A lone histidine, set on a helix beside a leucine, is the landmark of this binding site, which continues across neighbouring strands and loops to a pair of glutamates. The target is a HicB family protein from Methylobacteriaceae, annotated as a predicted nuclease of the RNase H fold, and the binder is a nanobody.

The target sequence, which may be one domain of the protein, is: MQGYIAIIQPPDSSGEYAVVFPDVPGCASCGETFASAVEAGREALSLHLGSMRADGEALPVARSYETILADPDWAEERQGATLQLITPRALTGERVRVNITIDKGLLRQADEAAQARGLTRSGLIEDALAATIGA

The starting nanobody, numbered sequentially along its chain, is: QVQLVESGGRLVQTGGSLRLSCAASGDTSGIEQMGWFRQAPGKEREFVAAIIPDNDREYYADSVAGRFTISRDNAKNTVALQMNSLKPEDTAIYYCAAFEYRRRKRFTFYWGQGTQVTVSS

Co-folded model of the target and the binder:
Amino acid sequence: MQGYIAIIQPPDSSGEYAVVFPDVPGCASCGETFASAVEAGREALSLHLGSMRADGEALPVARSYETILADPDWAEERQGATLQLITPRALTGERVRVNITIDKGLLRQADEAAQARGLTRSGLIEDALAATIGA
Amino acid sequence: QVQLVESGGRLVQTGGSLRLSCAASGDTSGIEQMGWFRQAPGKEREFVAAIIPDNDREYYADSVAGRFTISRDNAKNTVALQMNSLKPEDTAIYYCAAFEYRRRKRFTFYWGQGTQVTVSS
Repeated sequence: MQGYIAIIQPPDSSGEYAVVFPDVPGCASCGETFASAVEAGREALSLHLGSMRADGEALPVARSYETILADPDWAEERQGATLQLITPRALTGERVRVNITIDKGLLRQADEAAQARGLTRSGLIEDALAATIGA
Repeated sequence: QVQLVESGGRLVQTGGSLRLSCAASGDTSGIEQMGWFRQAPGKEREFVAAIIPDNDREYYADSVAGRFTISRDNAKNTVALQMNSLKPEDTAIYYCAAFEYRRRKRFTFYWGQGTQVTVSS
């Protein structure tokens, strides 16, 4: 799954962190803590992109962290904020623990790919399964 | 400033239907998303549905997809949530929310006061 840079602004008078995606207009979320805001952002991003996909629309081009950091159109919005790569979930729902056996070399490559995309091992595996089965 | 007022929450039976409404007033020109969230007792607030005024794109949490429909009324200042095939787990306070963005300003969420929906088994 392609990750997108989020701008996460600290709480205002509402007590909420705001999360927006420069490359996904209209996609926004919030949370009372930084961690809950990031997770709400992942959910919002996942649902937004899923809706675009269901409508047959091309997903937005994701710009790099460095490109967003340098973009003068977002300079004031970034002040005091955190820029974070957020990768959409391939699936939504309950997570269950499973045990699998995988080639050691492949798993090492998967871990490297996951880290580069801002994903956990489990997140990468879920994305790969979703892509393979068309989910 | 934007003010949001919800209405329509009440007690309904499992399998029933209910329509919530949210009226927005004030300066709505910067609103880029409107939607619904809900919070059940002892649970975290969760997303339900959203609509983007610019293109009327709708999206739904998996737990409500196919049962709930978000829409905007003719005035474009009102959003509705049609809830069908209601289940006890849909019991919650439902909050209308609006997301405002203006260049060179902080992103802002506005919240309504909430309306109680109770689904009896």

All structures and binding outcomes here are computational estimates, and none has been measured.

At the start, the nanobody's CDR2 meets the target helix around H48, while binder Q33 and I52 touch target G26. CDR3 covers the target's strands and reaches its E76 and E77. From the framework, R45 pairs with target E16 and F47 rests against target L47.

The first trial combines E32D and I52L, and predicted affinity falls. Leucine still touches target G26, but aspartate loses the glancing contact that E32 makes there, and binder E58 and Y101 lose their hydrogen bonds to the target. Either mutation could be responsible.

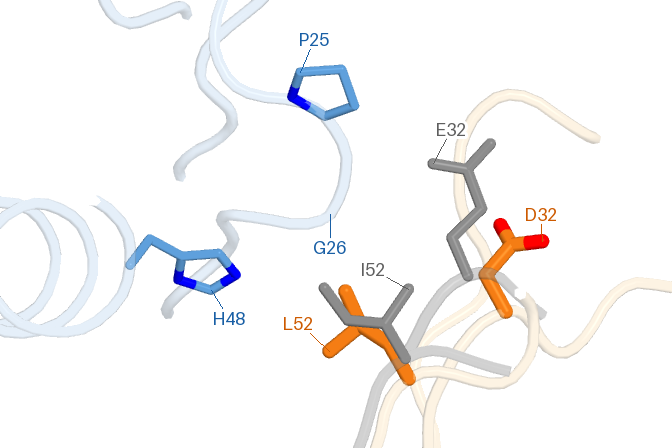
E32D and I52L near target P25, G26 and H48, with old side chains gray, new ones orange and target residues blue. Here and below, any dashes link polar atoms that lie close in one sampled model; a bond that most other predictions lack is treated as absent in the text.

With F99W, predicted affinity is far lower. The phenylalanine lies against target V20 and A28, whereas the mutant cannot be placed reliably on the target. The larger indole may not fit this hydrophobic patch.

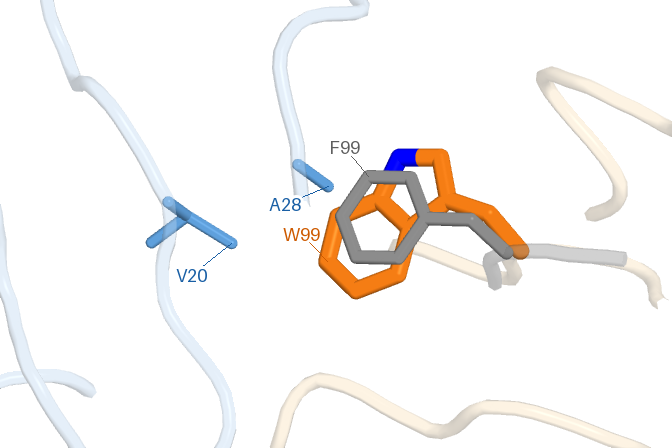
F99W beside target V20 and A28.

Together, E32Q and K105G are expected to enhance affinity. Both positions only graze the target before and after, and binder R106 loses its salt bridge to target D12, so the contacts do not explain the gain. Glycine might let CDR3 bend more easily, but neither mutation is tested alone. Both are carried forward.

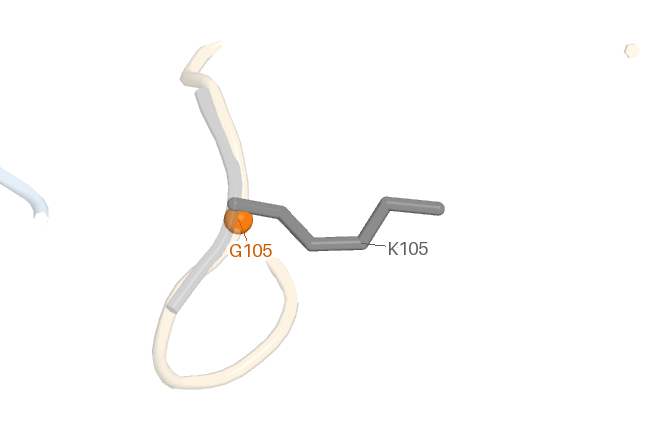
K105G, with no target residue near enough to draw.

Y101F leaves predicted affinity about level with the best design so far and is not kept. The ring still lies against target W74 and E77, and the hydroxyl's lost hydrogen bond to E77 appears to be worth little.

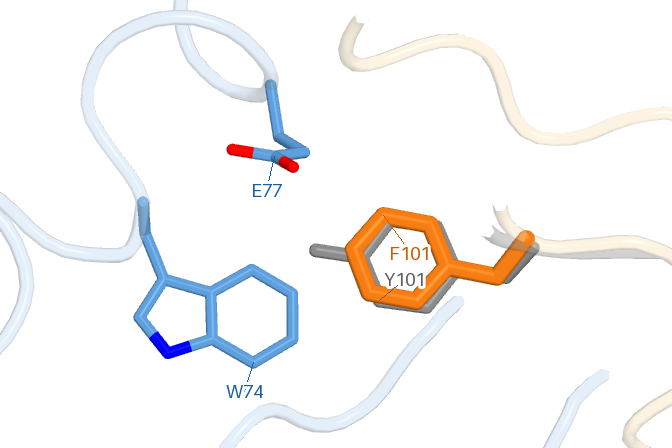
Y101F beside target W74 and E77.

The pair Q33A and I52F is predicted to be very harmful. Alanine cannot reproduce the glutamine's hydrogen bond to the backbone of target G26. Phenylalanine keeps contact with that glycine, but binder R57 loses part of its hold on target H48 and S51. The missing bond, the added bulk or both may be at fault.

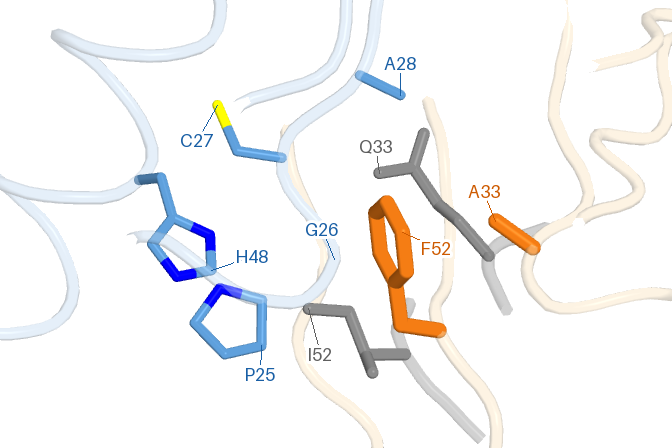
Q33A and I52F near target P25, G26, C27, A28 and H48.

Predicted affinity rises with F107Y, which is carried forward. Tyrosine preserves the backbone hydrogen bond to target Q9 and the packing against V20, although it no longer packs against I7, A18, W74 or E77 in this model. Binder R106 regains its salt bridge to target D12. A more polar ring may suit the edge of the hydrophobic patch, but the contacts offer no clear explanation.

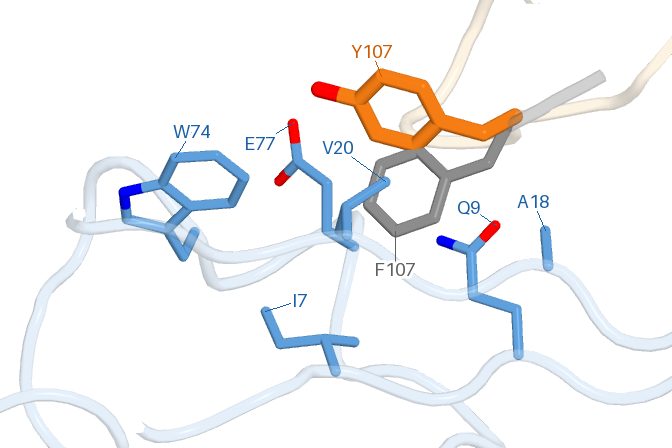
F107Y among target I7, Q9, A18, V20, W74 and E77.

The next trial joins R57Q to T108K, and predicted affinity falls sharply. The arginine lies along target H48, S51 and M52, hydrogen-bonds to S51 and forms salt bridges with D55 and E57, while the threonine only brushes target D12 and S14. The mutant has no dependable binding geometry. Loss of the arginine's reach and charge is a plausible cause, though the lysine may contribute.

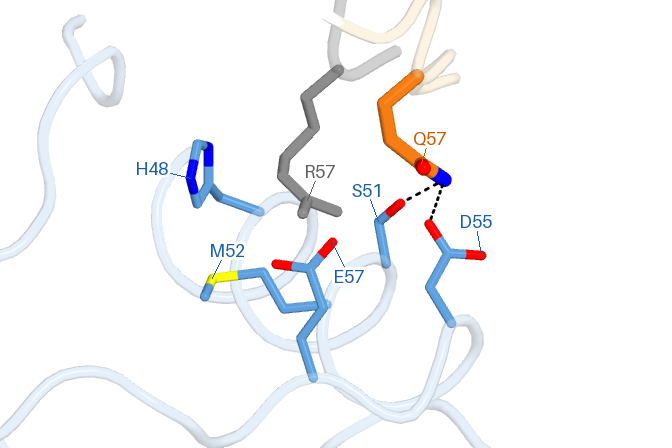
R57Q with target H48, S51, M52, D55 and E57.

R104G is expected to reduce affinity greatly. Both residues make only marginal contact near target E76, but binder G105 loses its backbone hydrogen bond to target Q9, even as binder Y101 gains a bond to E77. Consecutive glycines may loosen the loop, and removing a positive charge near the target's glutamates may add to the cost.

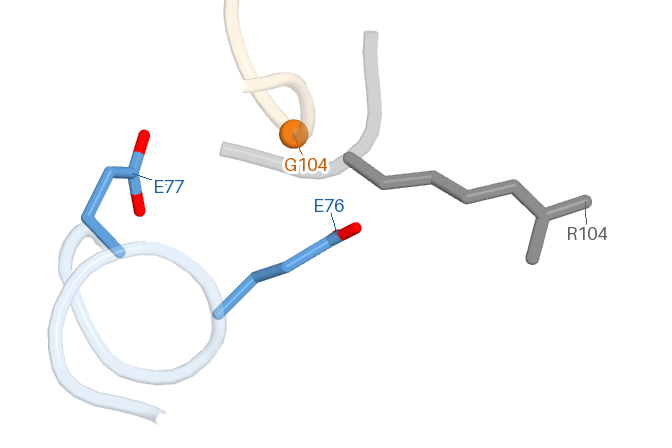
R104G near target E76 and E77.

Y59M is predicted to be harmless, with no gain, and is set aside. Methionine covers target L47 and H48 as tyrosine does, suggesting that this spot needs nonpolar bulk but not necessarily a ring.

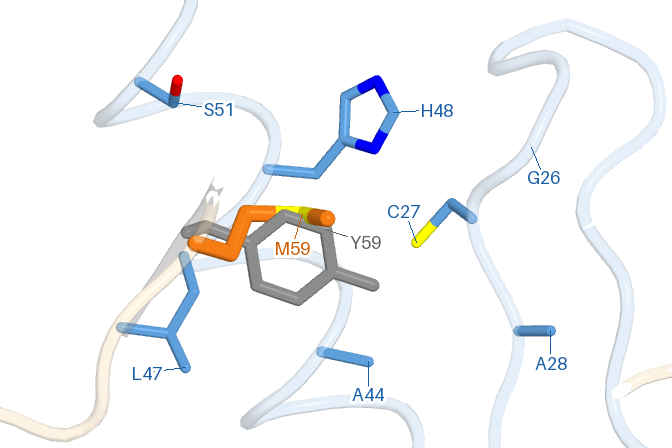
Y59M among target residues including A44, L47, H48 and S51.

When I52T and F109V are made together, predicted affinity is much lower. Isoleucine rests on target G26 and phenylalanine spans target A28, S29 and C30, but with the smaller replacements no convincing complex emerges. Lost packing at either position could account for this.

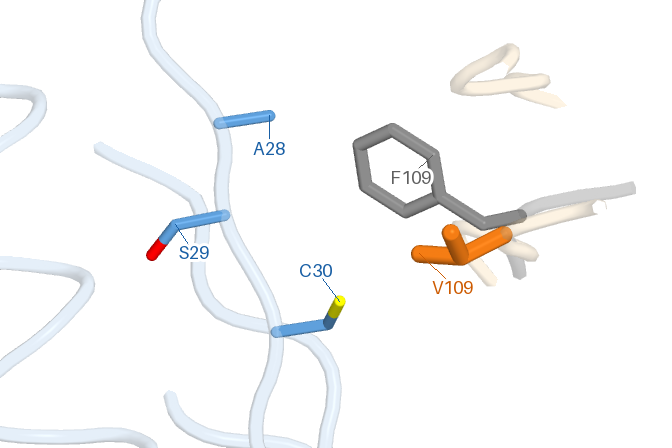
F109V beside target A28, S29 and C30.

R102V with Y107L is predicted to be strongly harmful. Position 102 has no lasting target contact in either form. Leucine keeps the backbone bond to target Q9 and touches A18 and V20, while binder F99 loses its packing against V20. An aromatic ring at 107 may organize this patch, or R102 may help through its charge; the trial cannot separate them.

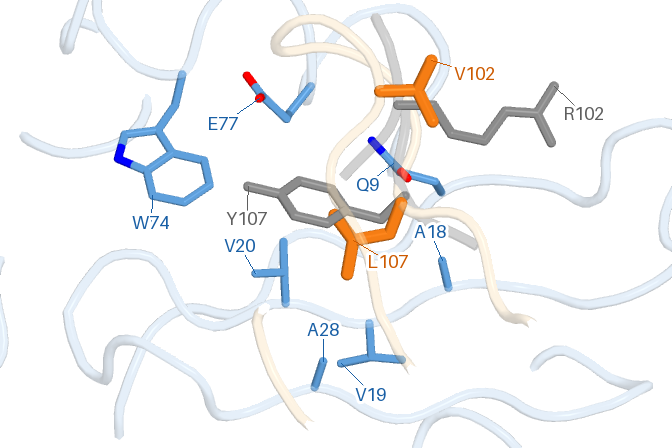
R102V and Y107L with target residues including Q9, A18 and V20.

Combining G105N and R106S makes predicted affinity fall steeply. Beforehand, the glycine backbone bonds to target Q9, and the arginine lies against Q9, bonds to the P10 backbone and pairs with D12. Afterwards the binder's placement is uncertain. The loop may need glycine's conformational freedom, a large residue at 106, or both.

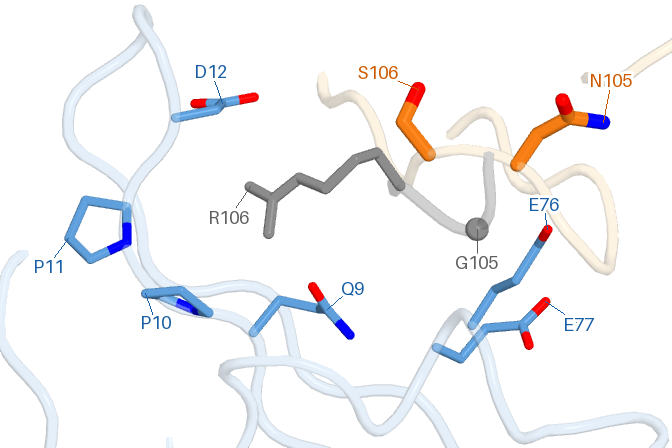
G105N and R106S near target Q9, P10, P11, D12, E76 and E77.

For R57S alone, predicted affinity is far lower. Serine retains none of the arginine's packing, hydrogen bonds or salt bridges, and its binder neighbours suffer too: E58 loses its bond to target S51, and Y59 its contact with L47. A long, positive side chain reaching target D55 and E57 thus appears to anchor CDR2 on the helix.

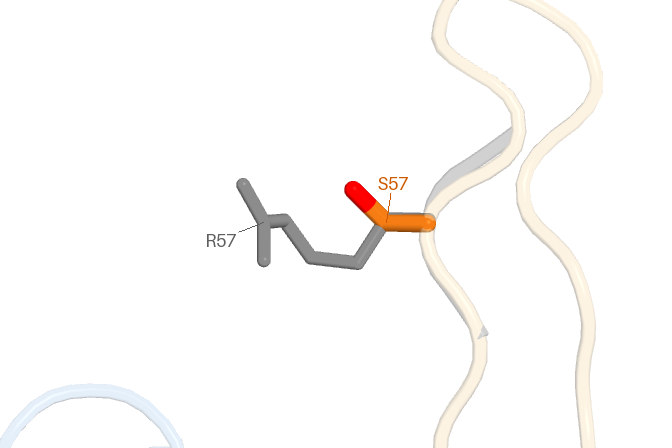
R57S, with the old binder laid onto the new pose and no target residue near enough to draw.

Q32L makes little difference to predicted affinity and is not retained. Leucine, like glutamine, merely skims target G26, so its hydrophobic surface probably finds little to cover.

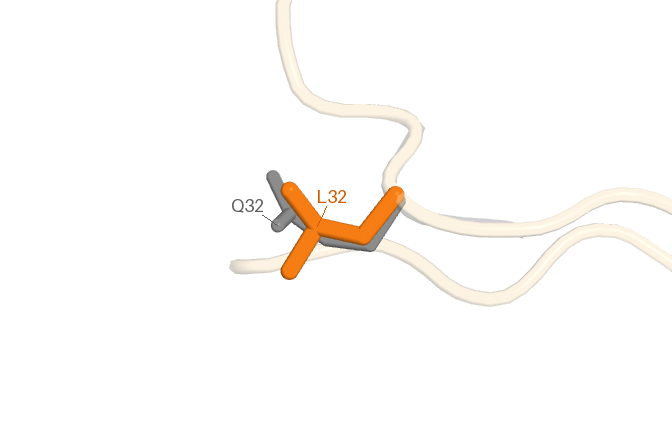
Q32L, with no target residue within drawing range.

One position along, Q33L is expected to reduce affinity severely. Leucine cannot hydrogen-bond through its side chain to the backbone of target G26, and binder R57 loses its packing along the helix. As with the earlier alanine, the loss of this bond accompanies a disturbed CDR2, suggesting that Q33 helps align the binder.

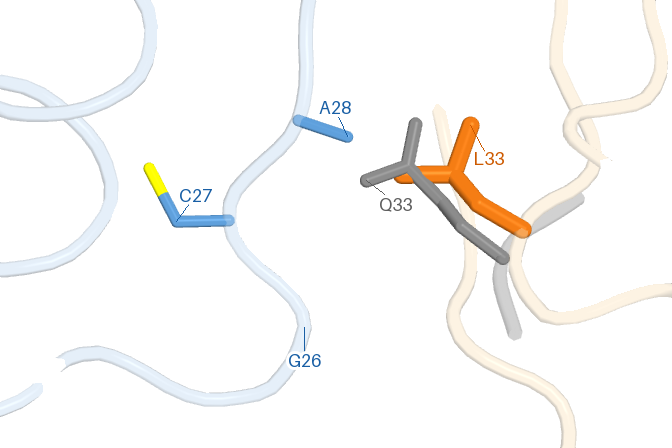
Q33L beside target G26, C27 and A28.

With Y101R, predicted affinity is higher, and the mutation joins the best design so far. By this stage the tyrosine only brushes target E76 and E77, whereas arginine forms a salt bridge with E77. This acidic edge seems to reward a positive charge more than an aromatic ring.

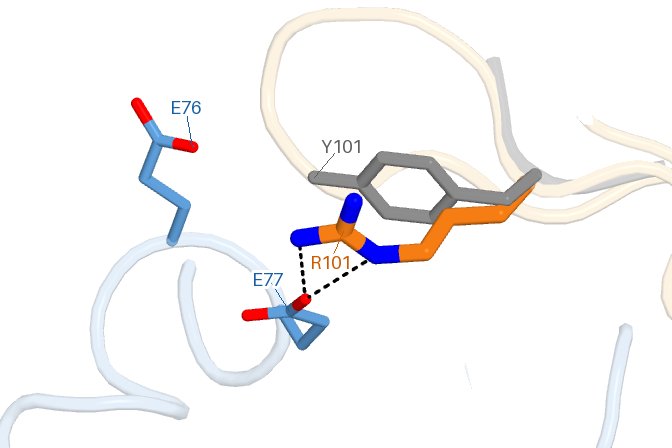
Y101R near target E76 and E77.

E100V and R106F together leave predicted affinity essentially unchanged, and neither is kept. Position 100 makes no steady target contact either way. Phenylalanine gives up the arginine's bond to target P10 and only grazes Q9. R106 already lacks its D12 salt bridge in this background, which may make it easier to replace, although the two mutations could offset each other.

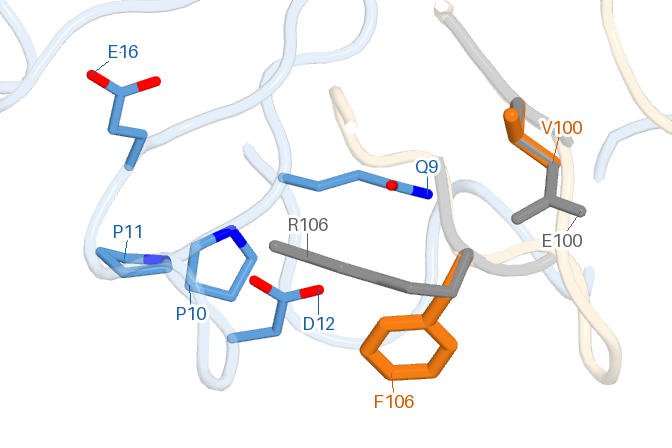
E100V and R106F with target Q9, P10, P11, D12 and E16.

E58T is predicted to be neutral and is not adopted. The hydrogen bond to target S51 survives, presumably because it comes from the binder's backbone.

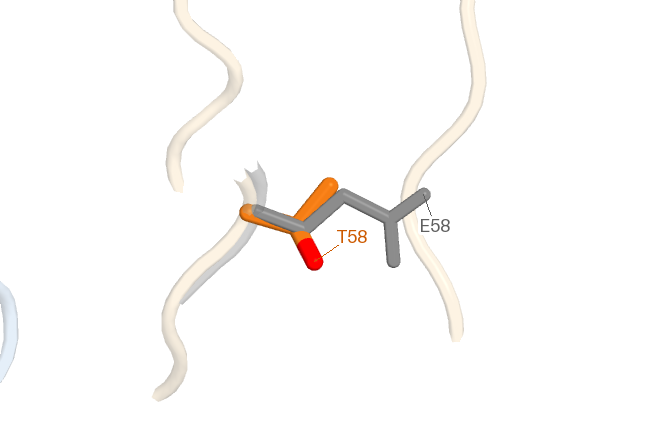
E58T, with no target residue close enough to show.

The best design overall carries E32Q, Y101R, K105G and F107Y. Its interface is modelled with confidence, and its predicted affinity is far higher than that of the start.

Its sequence is: QVQLVESGGRLVQTGGSLRLSCAASGDTSGIQQMGWFRQAPGKEREFVAAIIPDNDREYYADSVAGRFTISRDNAKNTVALQMNSLKPEDTAIYYCAAFERRRRGRYTFYWGQGTQVTVSS

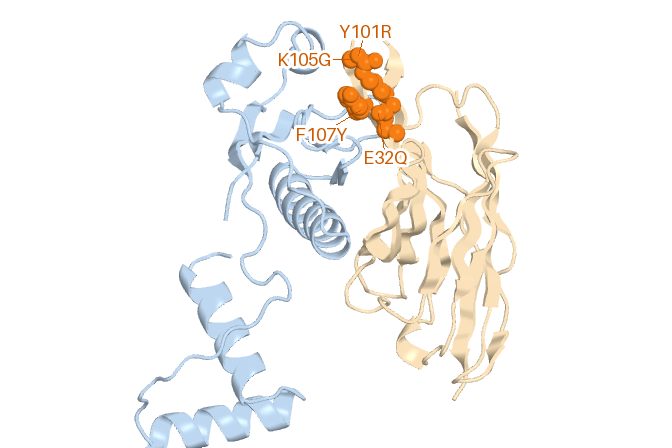
The final complex, with the target pale blue, the binder pale orange and side chains that differ from the start as orange spheres.

The predictions favor a binder that brings positive charge to both acidic ends of the site: R57 for target D55 and E57, and R101 for target E77, with R104 retained nearby. Between them they favor a hydrogen-bonding glutamine at 33 for the target's G26 backbone, phenylalanine at 99 against target A28, tyrosine at 107 against target V20, and nonpolar bulk at 59 against target L47 and H48. Binder I52, G105 and F109 also seem worth keeping, though that evidence comes only from paired mutations.

Binder positions 32 and 58 appear to allow some variation, as may 100 and 106. The changes to avoid are shortening R57, making position 33 nonpolar, enlarging F99 to tryptophan and placing a second glycine at 104.